A nanobody against Paenibacillus fructose 1,6-bisphosphatase

The binder covers one face of a helix on Paenibacillus fructose 1,6-bisphosphatase, together with the loop that follows it and a neighbouring stretch carrying arginines. The surface mixes charged, small polar and hydrophobic side chains. All structures and outcomes here are computed, and none has been checked by experiment.

Target sequence: MRLGLIRHGRTDWNALGKIQGQTDIALNAEGIRQAHALAARLSNEEMRWDGIVTSDLSRARETGRIIAQKLGIPLLPPDSRLRERYYGAIEGTTDAERMEKWGPDWRKSDSGQETDEAVRSRALSFVEEAASSPTNPNILAVTHGSLLAQLMQAMCSNLEDKPIVNMSFSVMERVDQDWKPLLHNCALHLEQPHAGRH

Starting nanobody: QVQLQESGGGLVQPGGSLRLSCAASGFTLSKYSMRWYRQAPGEEREFVAFILRDGSYINYADSVKGRFTISRDNGKNTLYLQMNSLKPEDTAVYFCVASRFFLPGSWGQGTQVTVSS

The predicted pose of the binder on its target:
């Protein structure tokens, strides 16, 4: 079975460098365009997807809805295990504000945020449920940057350590009890020649 | 043929407790991830609780965290939902479900829980 992992499209808080966490910020116009770009790519590829699950946060849900509609596949019930890391008091802050209030070690502050272990545990529970399905479905999952970083490192060692970009697409294939990366952090659907035309 | 039978519902006062049971036939319950859902009249079904196949992960809806506990007894092939500190808002028909990824879950008839004075 294959798992297609997607980071939601751009929001205004992404553009402003504000940590969103579990604050429910909607896609912006660029994020909507990005979702359509990935949907168009997927509709023209030979790989077929049996359904799409999303985080219950609106930016992930809307990304998944656009893709499901274009592909004509089921938009499955949302799953709160796919939410972004809860950041607590840090949510809504820019880099400058975090540095001023908590300094360079702000990720270790007592902000009420989820641990790496908690994020990893709930993300892996979703993956193991999907992998145990008797129909071996190919599933798209729309989720968030911090969750994806934890999840993909746990699924596959030696992945390139780069930031997970908005609207990135990754594909993991289940082989026996292991995961093989077929695609990692791909954004080729966003690199359109027409964007730079004179 | 997979069948799920819910039981243990009833009428309770606010603050009371109930334990719901979900008996499975036609499959071994402990080999599947399981969920509880609830549905109030005129509303959509609402997620309540989840237990992973091997029991290593459990999750609850925000509205029930700290009050409800999902568990199972492999010897009896039965899933449980212990409901404490019940509120009128918990009034619903409760359903247990196995597998929801592209296989229709085998929905039972549900069990009615009514919380009122």
């Amino acid at each position: 079975m294959r798992l297609g992992l997607i980071r939601h499209g751009r929001t205004d808080w992404n553009a402003l460098g504000k940590i969103q966490g579990q604050t429910d910020i909607a896609l912006n116009a660029e994020g909507i365009r990005q979702a359509h770009a990935l949907a168009a790519r997927l509709s023209n590829e030979e790989m077929r997807w049996d359904g799409i699950v999303t985080s219950d946060l609106s930016r992930a849900r809307e990304t998944g809805r656009i893709i499901a509609q274009k592909l004509g596949i089921p938009l499955l019930p949302p799953d709160s295990r796919l939410r972004e890391r809860y950041y607590g008091a840090i949510e809504g802050t820019t880099d400058a504000e975090r540095m001023e209030k908590w300094g360079p070690d702000w990720r270790k502050s007592d902000s009420g945020q989820e641990t790496d272990e908690a994020v990893r545990s709930r993300a892996l529970s979703f993956v193991e449920e999907a992998a145990s399905s008797p129909t071996n479905p190919n599933i798209l999952a729309v989720t968030h940057g911090s969750l994806l970083a934890q999840l993909m490192q746990a699924m596959c060692s030696n992945l390139e350590d780069k930031p997970i970009v908005n609207m990135s697409f990754s594909v993991m294939e289940r082989v026996d009890q292991d995961w093989k990366p077929l695609l990692h952090n791909c954004a080729l659907h966003l690199e359109q020649p027409h964007a730079g035309r004179h | 043929q997979v069948q799920l039978q819910e039981s243990g519902g009833g009428l309770v006062q606010p603050g009371g407790s109930l334990r719901l049971s979900c008996a499975a036939s036609g499959f071994t319950l402990s080999k599947y991830s399981m969920r509880w859902y609830r549905q109030a009249p005129g509303e959509e079904r609402e997620f309540v609780a989840f237990i992973l196949r091997d029991g290593s992960y459990i999750n609850y809806a925000d509205s029930v965290k700290g009050r409800f506990t999902i568990s199972r007894d492999n010897g009896k092939n039965t899933l449980y939902l212990q409901m404490n500190s019940l509120k009128p808002e918990d009034t619903a028909v409760y359903f247990c479900v196995a597998s929801r990824f592209f296989l229709p879950g085998s929905w039972g008839q549900g069990t009615q829980v009514t919380v009122s004075s």

Numbering is sequential along each chain, without an antibody scheme. At the start, the binder's Ser33, Phe50 and Leu52 surround the target's Glu129, and its Arg35 forms a salt bridge to that residue. The binder's CDR2 lies along the helix, while CDR3 presents two phenylalanines to a largely hydrophobic patch. Each step mutates the best design so far. Mutated residues always belong to the binder, and the partners they contact belong to the target.

Step 1 changes Leu52 to Val and Tyr57 to Trp, both in CDR2, and is predicted to weaken binding sharply. Leu52 ordinarily rests on Ser125 and Glu129, and Tyr57 on Arg81, Ser121, Arg122 and Ser125. The variant has no reliable bound pose. Either the shorter valine or the larger ring could spoil the fit against the helix.

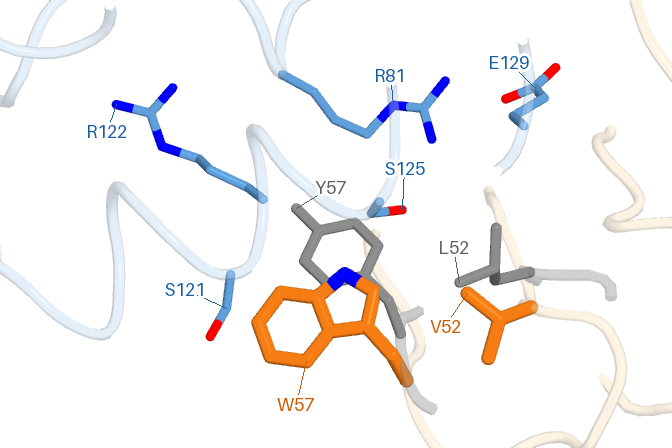
Leu52 to Val and Tyr57 to Trp near the target's Arg81, Ser125 and Glu129, with old side chains gray, new ones orange and target residues blue. The close-ups each come from a single predicted structure, whose polar contacts are dashed; only those that persist from model to model count as bonds in the text.

Step 2 changes Arg100 to Tyr in CDR3, and predicted affinity increases. The arginine has no lasting partner, whereas the tyrosine lies against Pro77 and Asp79, so a ring may make better use of this surface. The binder's Phe102 also shifts from Leu76 and Ile139 to Pro134. Tyr100 is carried forward.

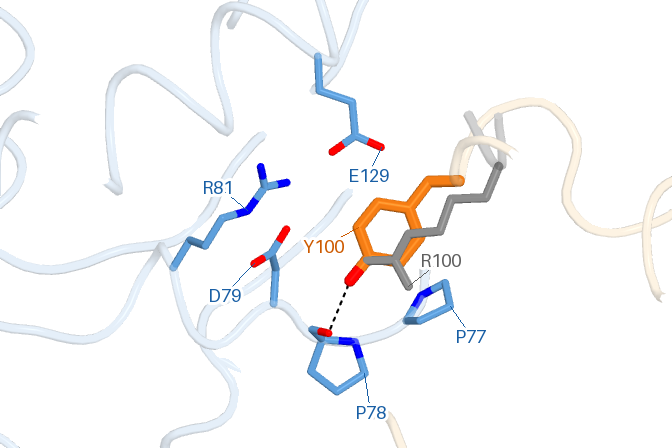
Arg100 to Tyr beside the target's Pro77, Asp79 and Arg81.

In step 3, Tyr57 to Trp on its own is predicted to be severely damaging. No dependable complex emerges, so this mutation is enough to account for step 1. The site between Arg81 and the helix probably suits the shape of tyrosine better than a fused ring.

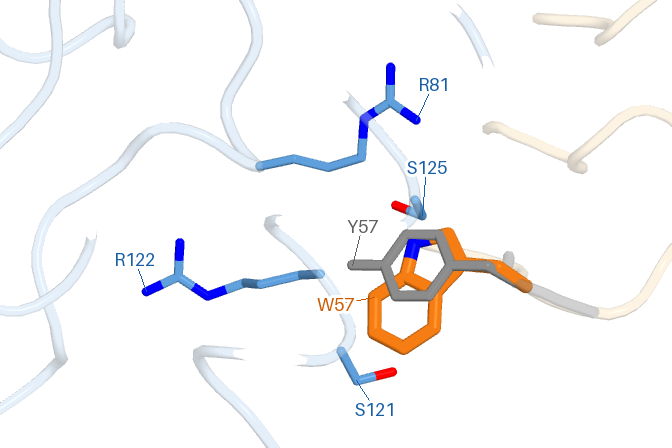
Tyr57 to Trp among the target's Arg81, Ser121, Arg122 and Ser125.

Step 4 pairs Leu52 to Tyr with Tyr57 to Phe, and predicted affinity decreases steeply. Again the binder finds no convincing placement. One mutation adds bulk over Ser125 and Glu129 and the other removes a hydroxyl from a polar site, but their effects cannot be separated.

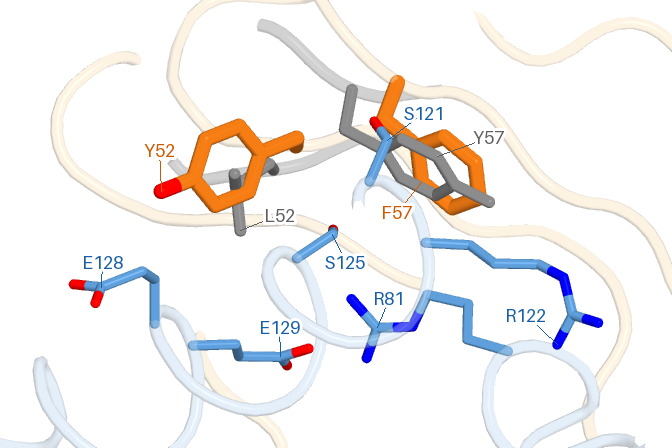
Leu52 to Tyr and Tyr57 to Phe near the target's Arg81, Ser125 and Glu129.

Phe101 to Ile, the CDR3 mutation of step 5, is predicted to be tolerated, with no clear gain. Isoleucine keeps Glu129, Ala130 and Ile139, adds Phe126, and gives up Leu76, Ser133 and Pro137. The binder's Tyr100 picks up Ser132, Ser133 and Pro134, while its Arg35 loses a salt bridge to Asp79. These exchanges may roughly cancel, and Phe101 stays.

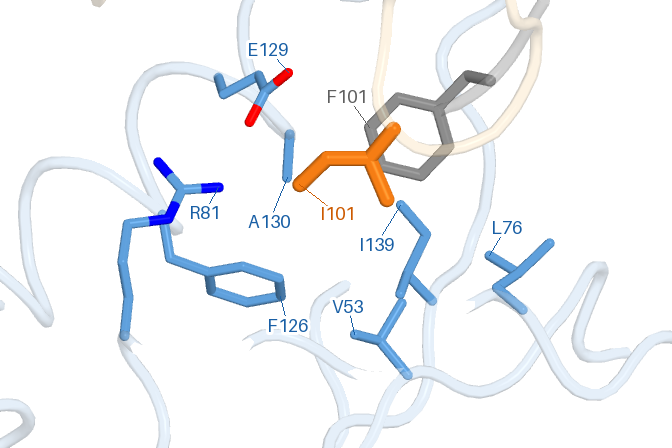
Phe101 to Ile beside the target's Leu76, Phe126, Ala130 and Ile139.

Step 6 combines Tyr32 to Asp in CDR1 with Phe101 to Asn and is predicted to weaken binding greatly. Tyr32 had touched Pro134, and Phe101 had covered the patch around Ala130 and Ile139. With both rings replaced by small polar groups, no credible pose remains. Lost hydrophobic contact is a plausible cause, at either position.

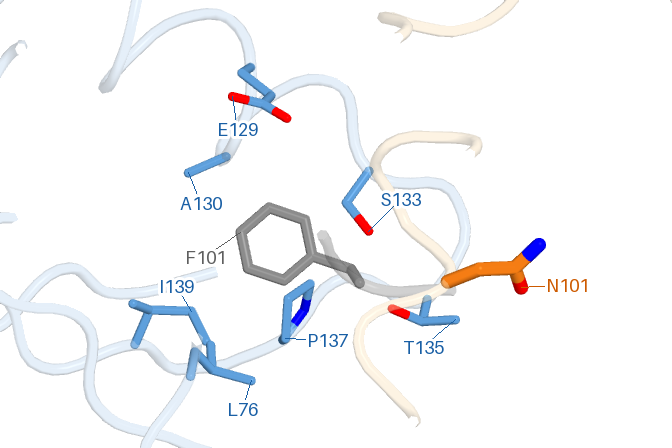
Phe101 to Asn, overlaid on the earlier pose, near the target's Leu76, Ala130 and Ile139.

Step 7 makes Arg35 to Tyr in CDR1 and Phe102 to Leu, a pair predicted to be damaging. The binder adopts a different pose: Tyr35 meets Pro74 where arginine had paired with Asp79 and Glu129, and Leu102 meets Pro77 instead of Pro134. Losing the salt bridges may let it slide, though neither mutation is isolated here.

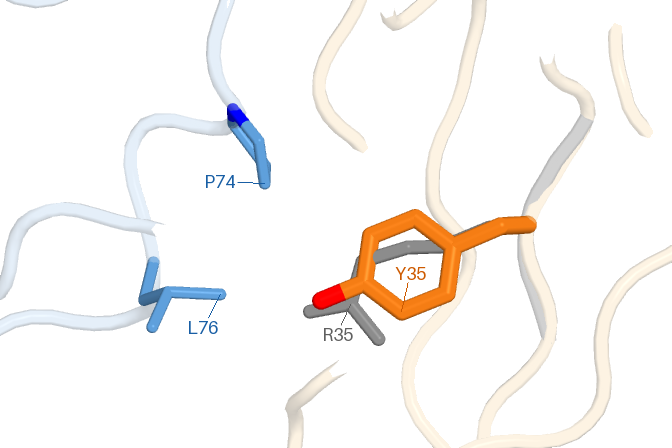
Arg35 to Tyr, with the old binder overlaid on the new pose, near the target's Pro74 and Leu76.

Met34 to Asn in CDR1, step 8, is predicted to strengthen binding. Neither side chain makes steady contact with the target, so direct contacts do not explain the gain. The loops may settle differently: the binder's Arg53 reaches Ser132, Tyr100 gains Pro134, and Phe102 trades Pro134 for Ile139, although Arg35 lets go of Asp79. Asn34 joins Tyr100 in the best design so far.

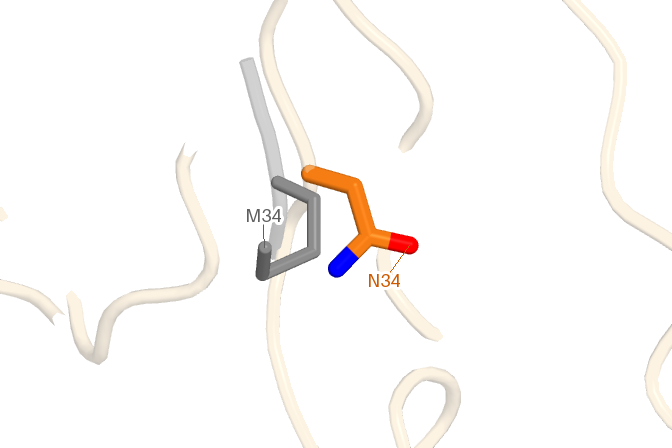
Met34 to Asn, with no target residue close enough to be drawn.

With Leu52 to Phe and Tyr100 to Glu in step 9, predicted affinity decreases sharply. Leu52 had lain on Ser125, Glu128 and Glu129, and Tyr100 on Ser133 and Pro134; the variant cannot be placed with confidence. Crowding at the helix or the loss of a ring against proline could each be responsible.

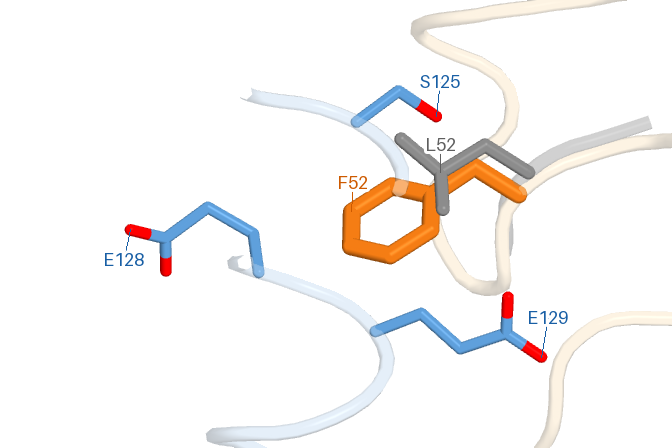
Leu52 to Phe beside the target's Ser125, Glu128 and Glu129.

Step 10 brings together Phe101 to Ile and Leu103 to Glu in CDR3, and is predicted to be highly advantageous. Ile101 holds Phe126, Glu129 and Ala130 while releasing Ile139. Where leucine only touched Thr135, Glu103 lies along Ser133, Pro134 and Thr135, hydrogen bonding to Ser133 and to Thr135, including its backbone. A carboxylate is a natural partner for this loop's hydroxyl and amide groups. Since Ile101 alone made little difference earlier, the gain probably comes from Glu103 or from the pairing. Both are kept.

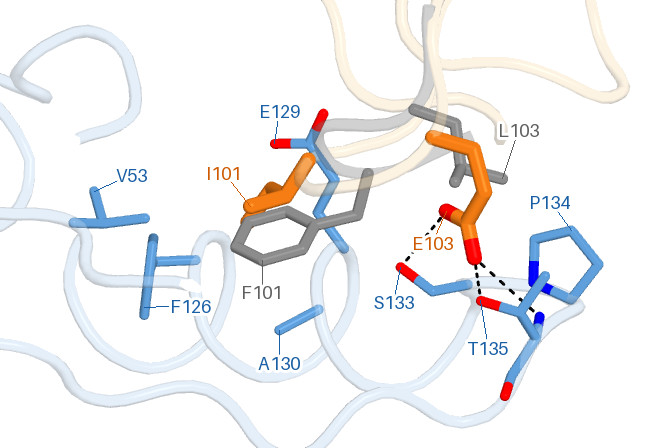
Phe101 to Ile and Leu103 to Glu near the target's Phe126, Ala130, Ser133 and Thr135.

Leu52 to Ser and Ile101 to Gly, in step 11, are together predicted to weaken binding heavily. Ser52 no longer reaches the helix, and Gly101 offers only a backbone hydrogen bond to Glu129. The binder's Phe102 leaves Asp50 and Pro137 for Val53, Phe126 and Ala130, apparently filling the vacancy without making up for the lost packing.

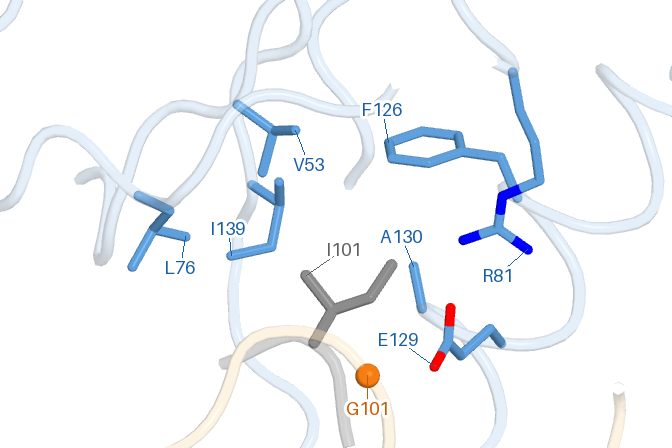
Ile101 to Gly beside the target's Val53, Phe126, Glu129 and Ala130.

Step 12 tries Ile101 to His with Glu103 to Trp, and predicted affinity decreases markedly. His101 leaves the hydrophobic patch and only grazes Ser133. Trp103 turns to Leu76 and Ile139, abandoning the hydrogen bonds to the loop, and the binder's Ser33 loses its hydrogen bond to Glu129. The new hydrophobic contact seems a poor exchange for these losses.

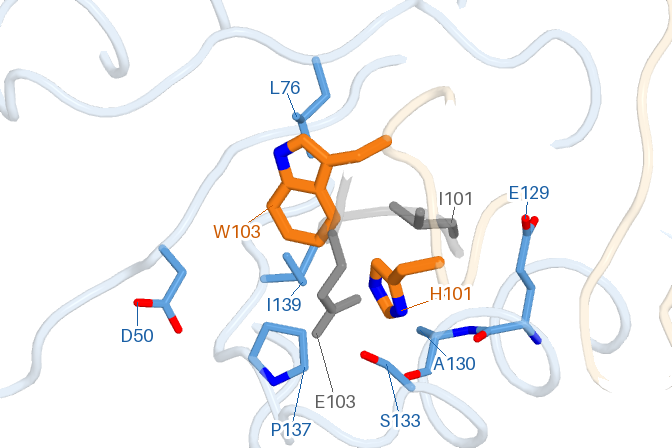
Ile101 to His and Glu103 to Trp, with the old binder overlaid on the new pose, near the target's Leu76, Ser133 and Ile139.

In step 13, Phe102 to Gly leaves predicted affinity about the same. The ring had covered Asp50, Leu76 and Pro137, whereas glycine just brushes Leu76. The binder's Ile101 gains Ile139, and Glu103 loses part of its hold on the loop. The contacts do not explain why so much can go at so little cost. Phe102 is retained.

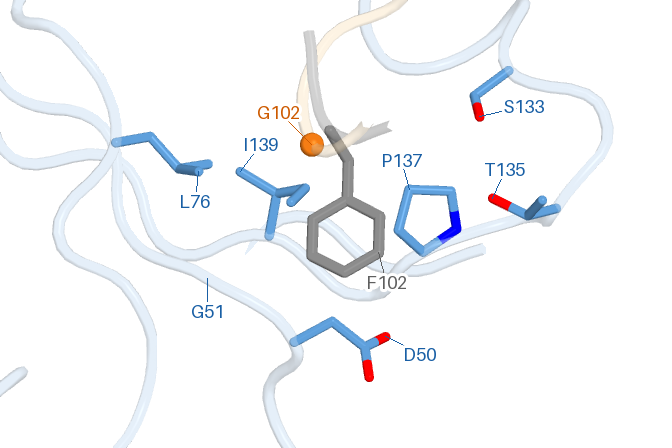
Phe102 to Gly near the target's Asp50, Leu76 and Pro137.

Step 14, Arg35 to Thr, is predicted to be very damaging and yields no reliable pose. Threonine is too short and lacks the charge to replace the salt bridge to Glu129. That pairing appears to outweigh any repulsion from the target's nearby Arg81, consistent with step 7.

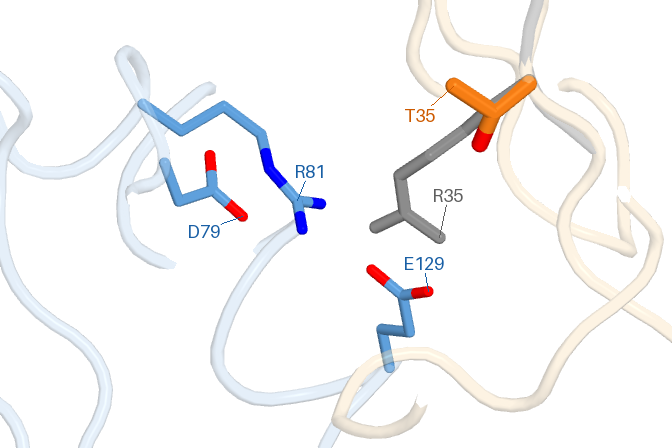
Arg35 to Thr, overlaid on the earlier pose, near the target's Asp79, Arg81 and Glu129.

Predicted affinity also decreases steeply with Tyr57 to Ser in step 15, where no settled complex forms. Serine keeps a hydroxyl but cannot span Arg81, Ser121, Arg122 and Ser125. With both larger and smaller replacements faring badly, the site seems to need a closely matched ring.

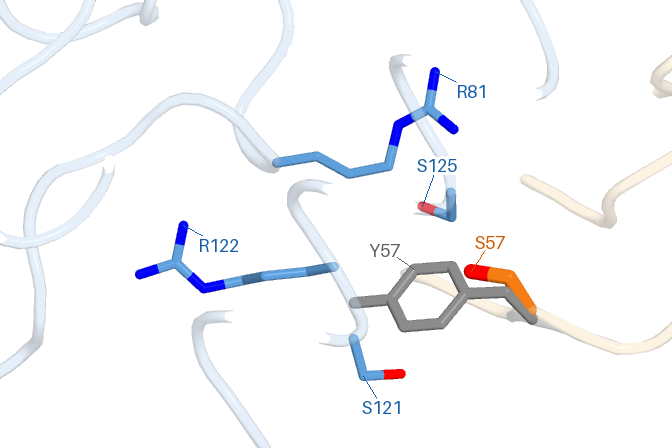
Tyr57 to Ser, overlaid on the earlier pose, among the target's Arg81, Ser121, Arg122 and Ser125.

Step 16 changes Tyr100 to Phe and is predicted to be tolerated, without benefit. Both rings rest on Ser132, Ser133 and Pro134, suggesting that the hydroxyl adds little. The binder's Asn59 loses its packing against Arg81 at no evident cost. Tyr100 remains.

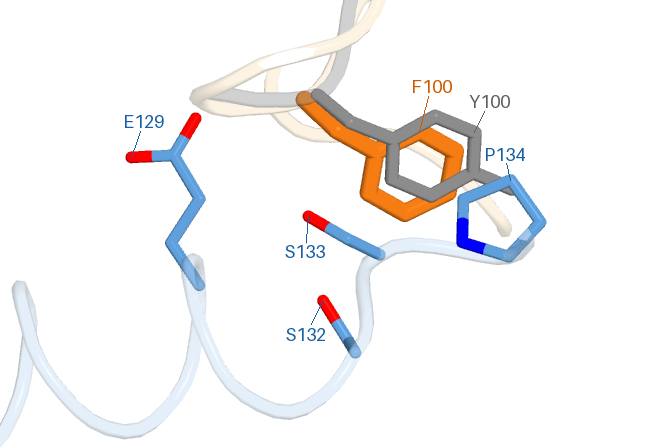
Tyr100 to Phe beside the target's Ser132, Ser133 and Pro134.

Step 17 returns Ile101 to Phe, which is predicted to weaken binding. The ring keeps Phe126, Glu129 and Ala130 and adds Leu76 and Ile139, so broader contact does not mean a better fit. The two residues were comparable in step 5; with Asn34 and Glu103 present, the smaller isoleucine may let CDR3 sit more comfortably. Ile101 stays.

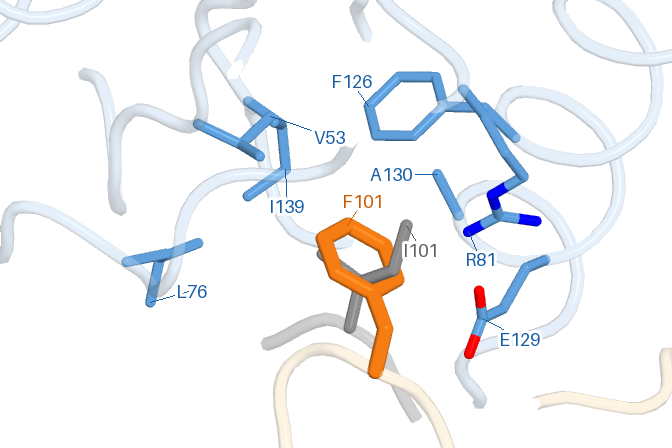
Ile101 to Phe near the target's Leu76, Phe126, Ala130 and Ile139.

The best design overall is that of step 10, carrying Met34 to Asn, Arg100 to Tyr, Phe101 to Ile and Leu103 to Glu. Its interface is modelled with confidence, and its predicted affinity is far higher than that of the starting nanobody.

Final nanobody: QVQLQESGGGLVQPGGSLRLSCAASGFTLSKYSNRWYRQAPGEEREFVAFILRDGSYINYADSVKGRFTISRDNGKNTLYLQMNSLKPEDTAVYFCVASYIFEPGSWGQGTQVTVSS

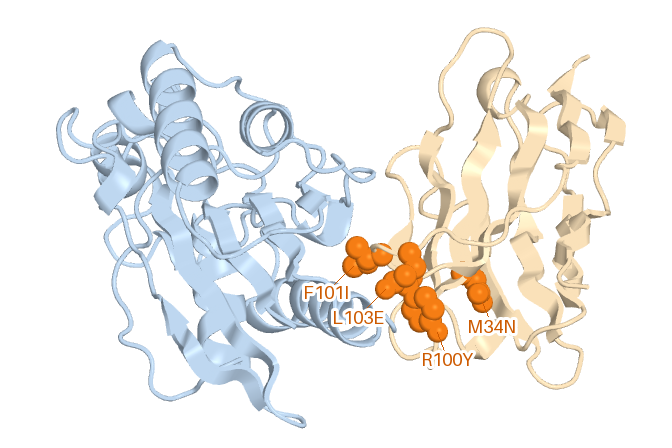
The final complex, with the target pale blue, the binder pale orange and side chains that differ from the start shown as orange spheres.

For this target, the predictions favor a binder anchored by Arg35 against the target's Glu129 and by Tyr57 between the target's Arg81 and the helix. Leucine is the prudent choice at binder position 52, although its replacements were only tried alongside other mutations. The binder's Asn59 and Asp62 pair with the target's Ser80 and Arg83, but their importance is untested. Asn34 appears to help indirectly.

In CDR3, the predictions favor tyrosine or phenylalanine at 100 against the target's Ser132 to Pro134, a compact hydrophobic residue at 101 over its Phe126 and Ala130, and glutamate at 103 to hydrogen bond with its Ser133 and Thr135. Position 102 can do without its ring. They argue against removing the charge at 35, resizing the side chain at 57, and combinations that put glycine or a polar residue at 101.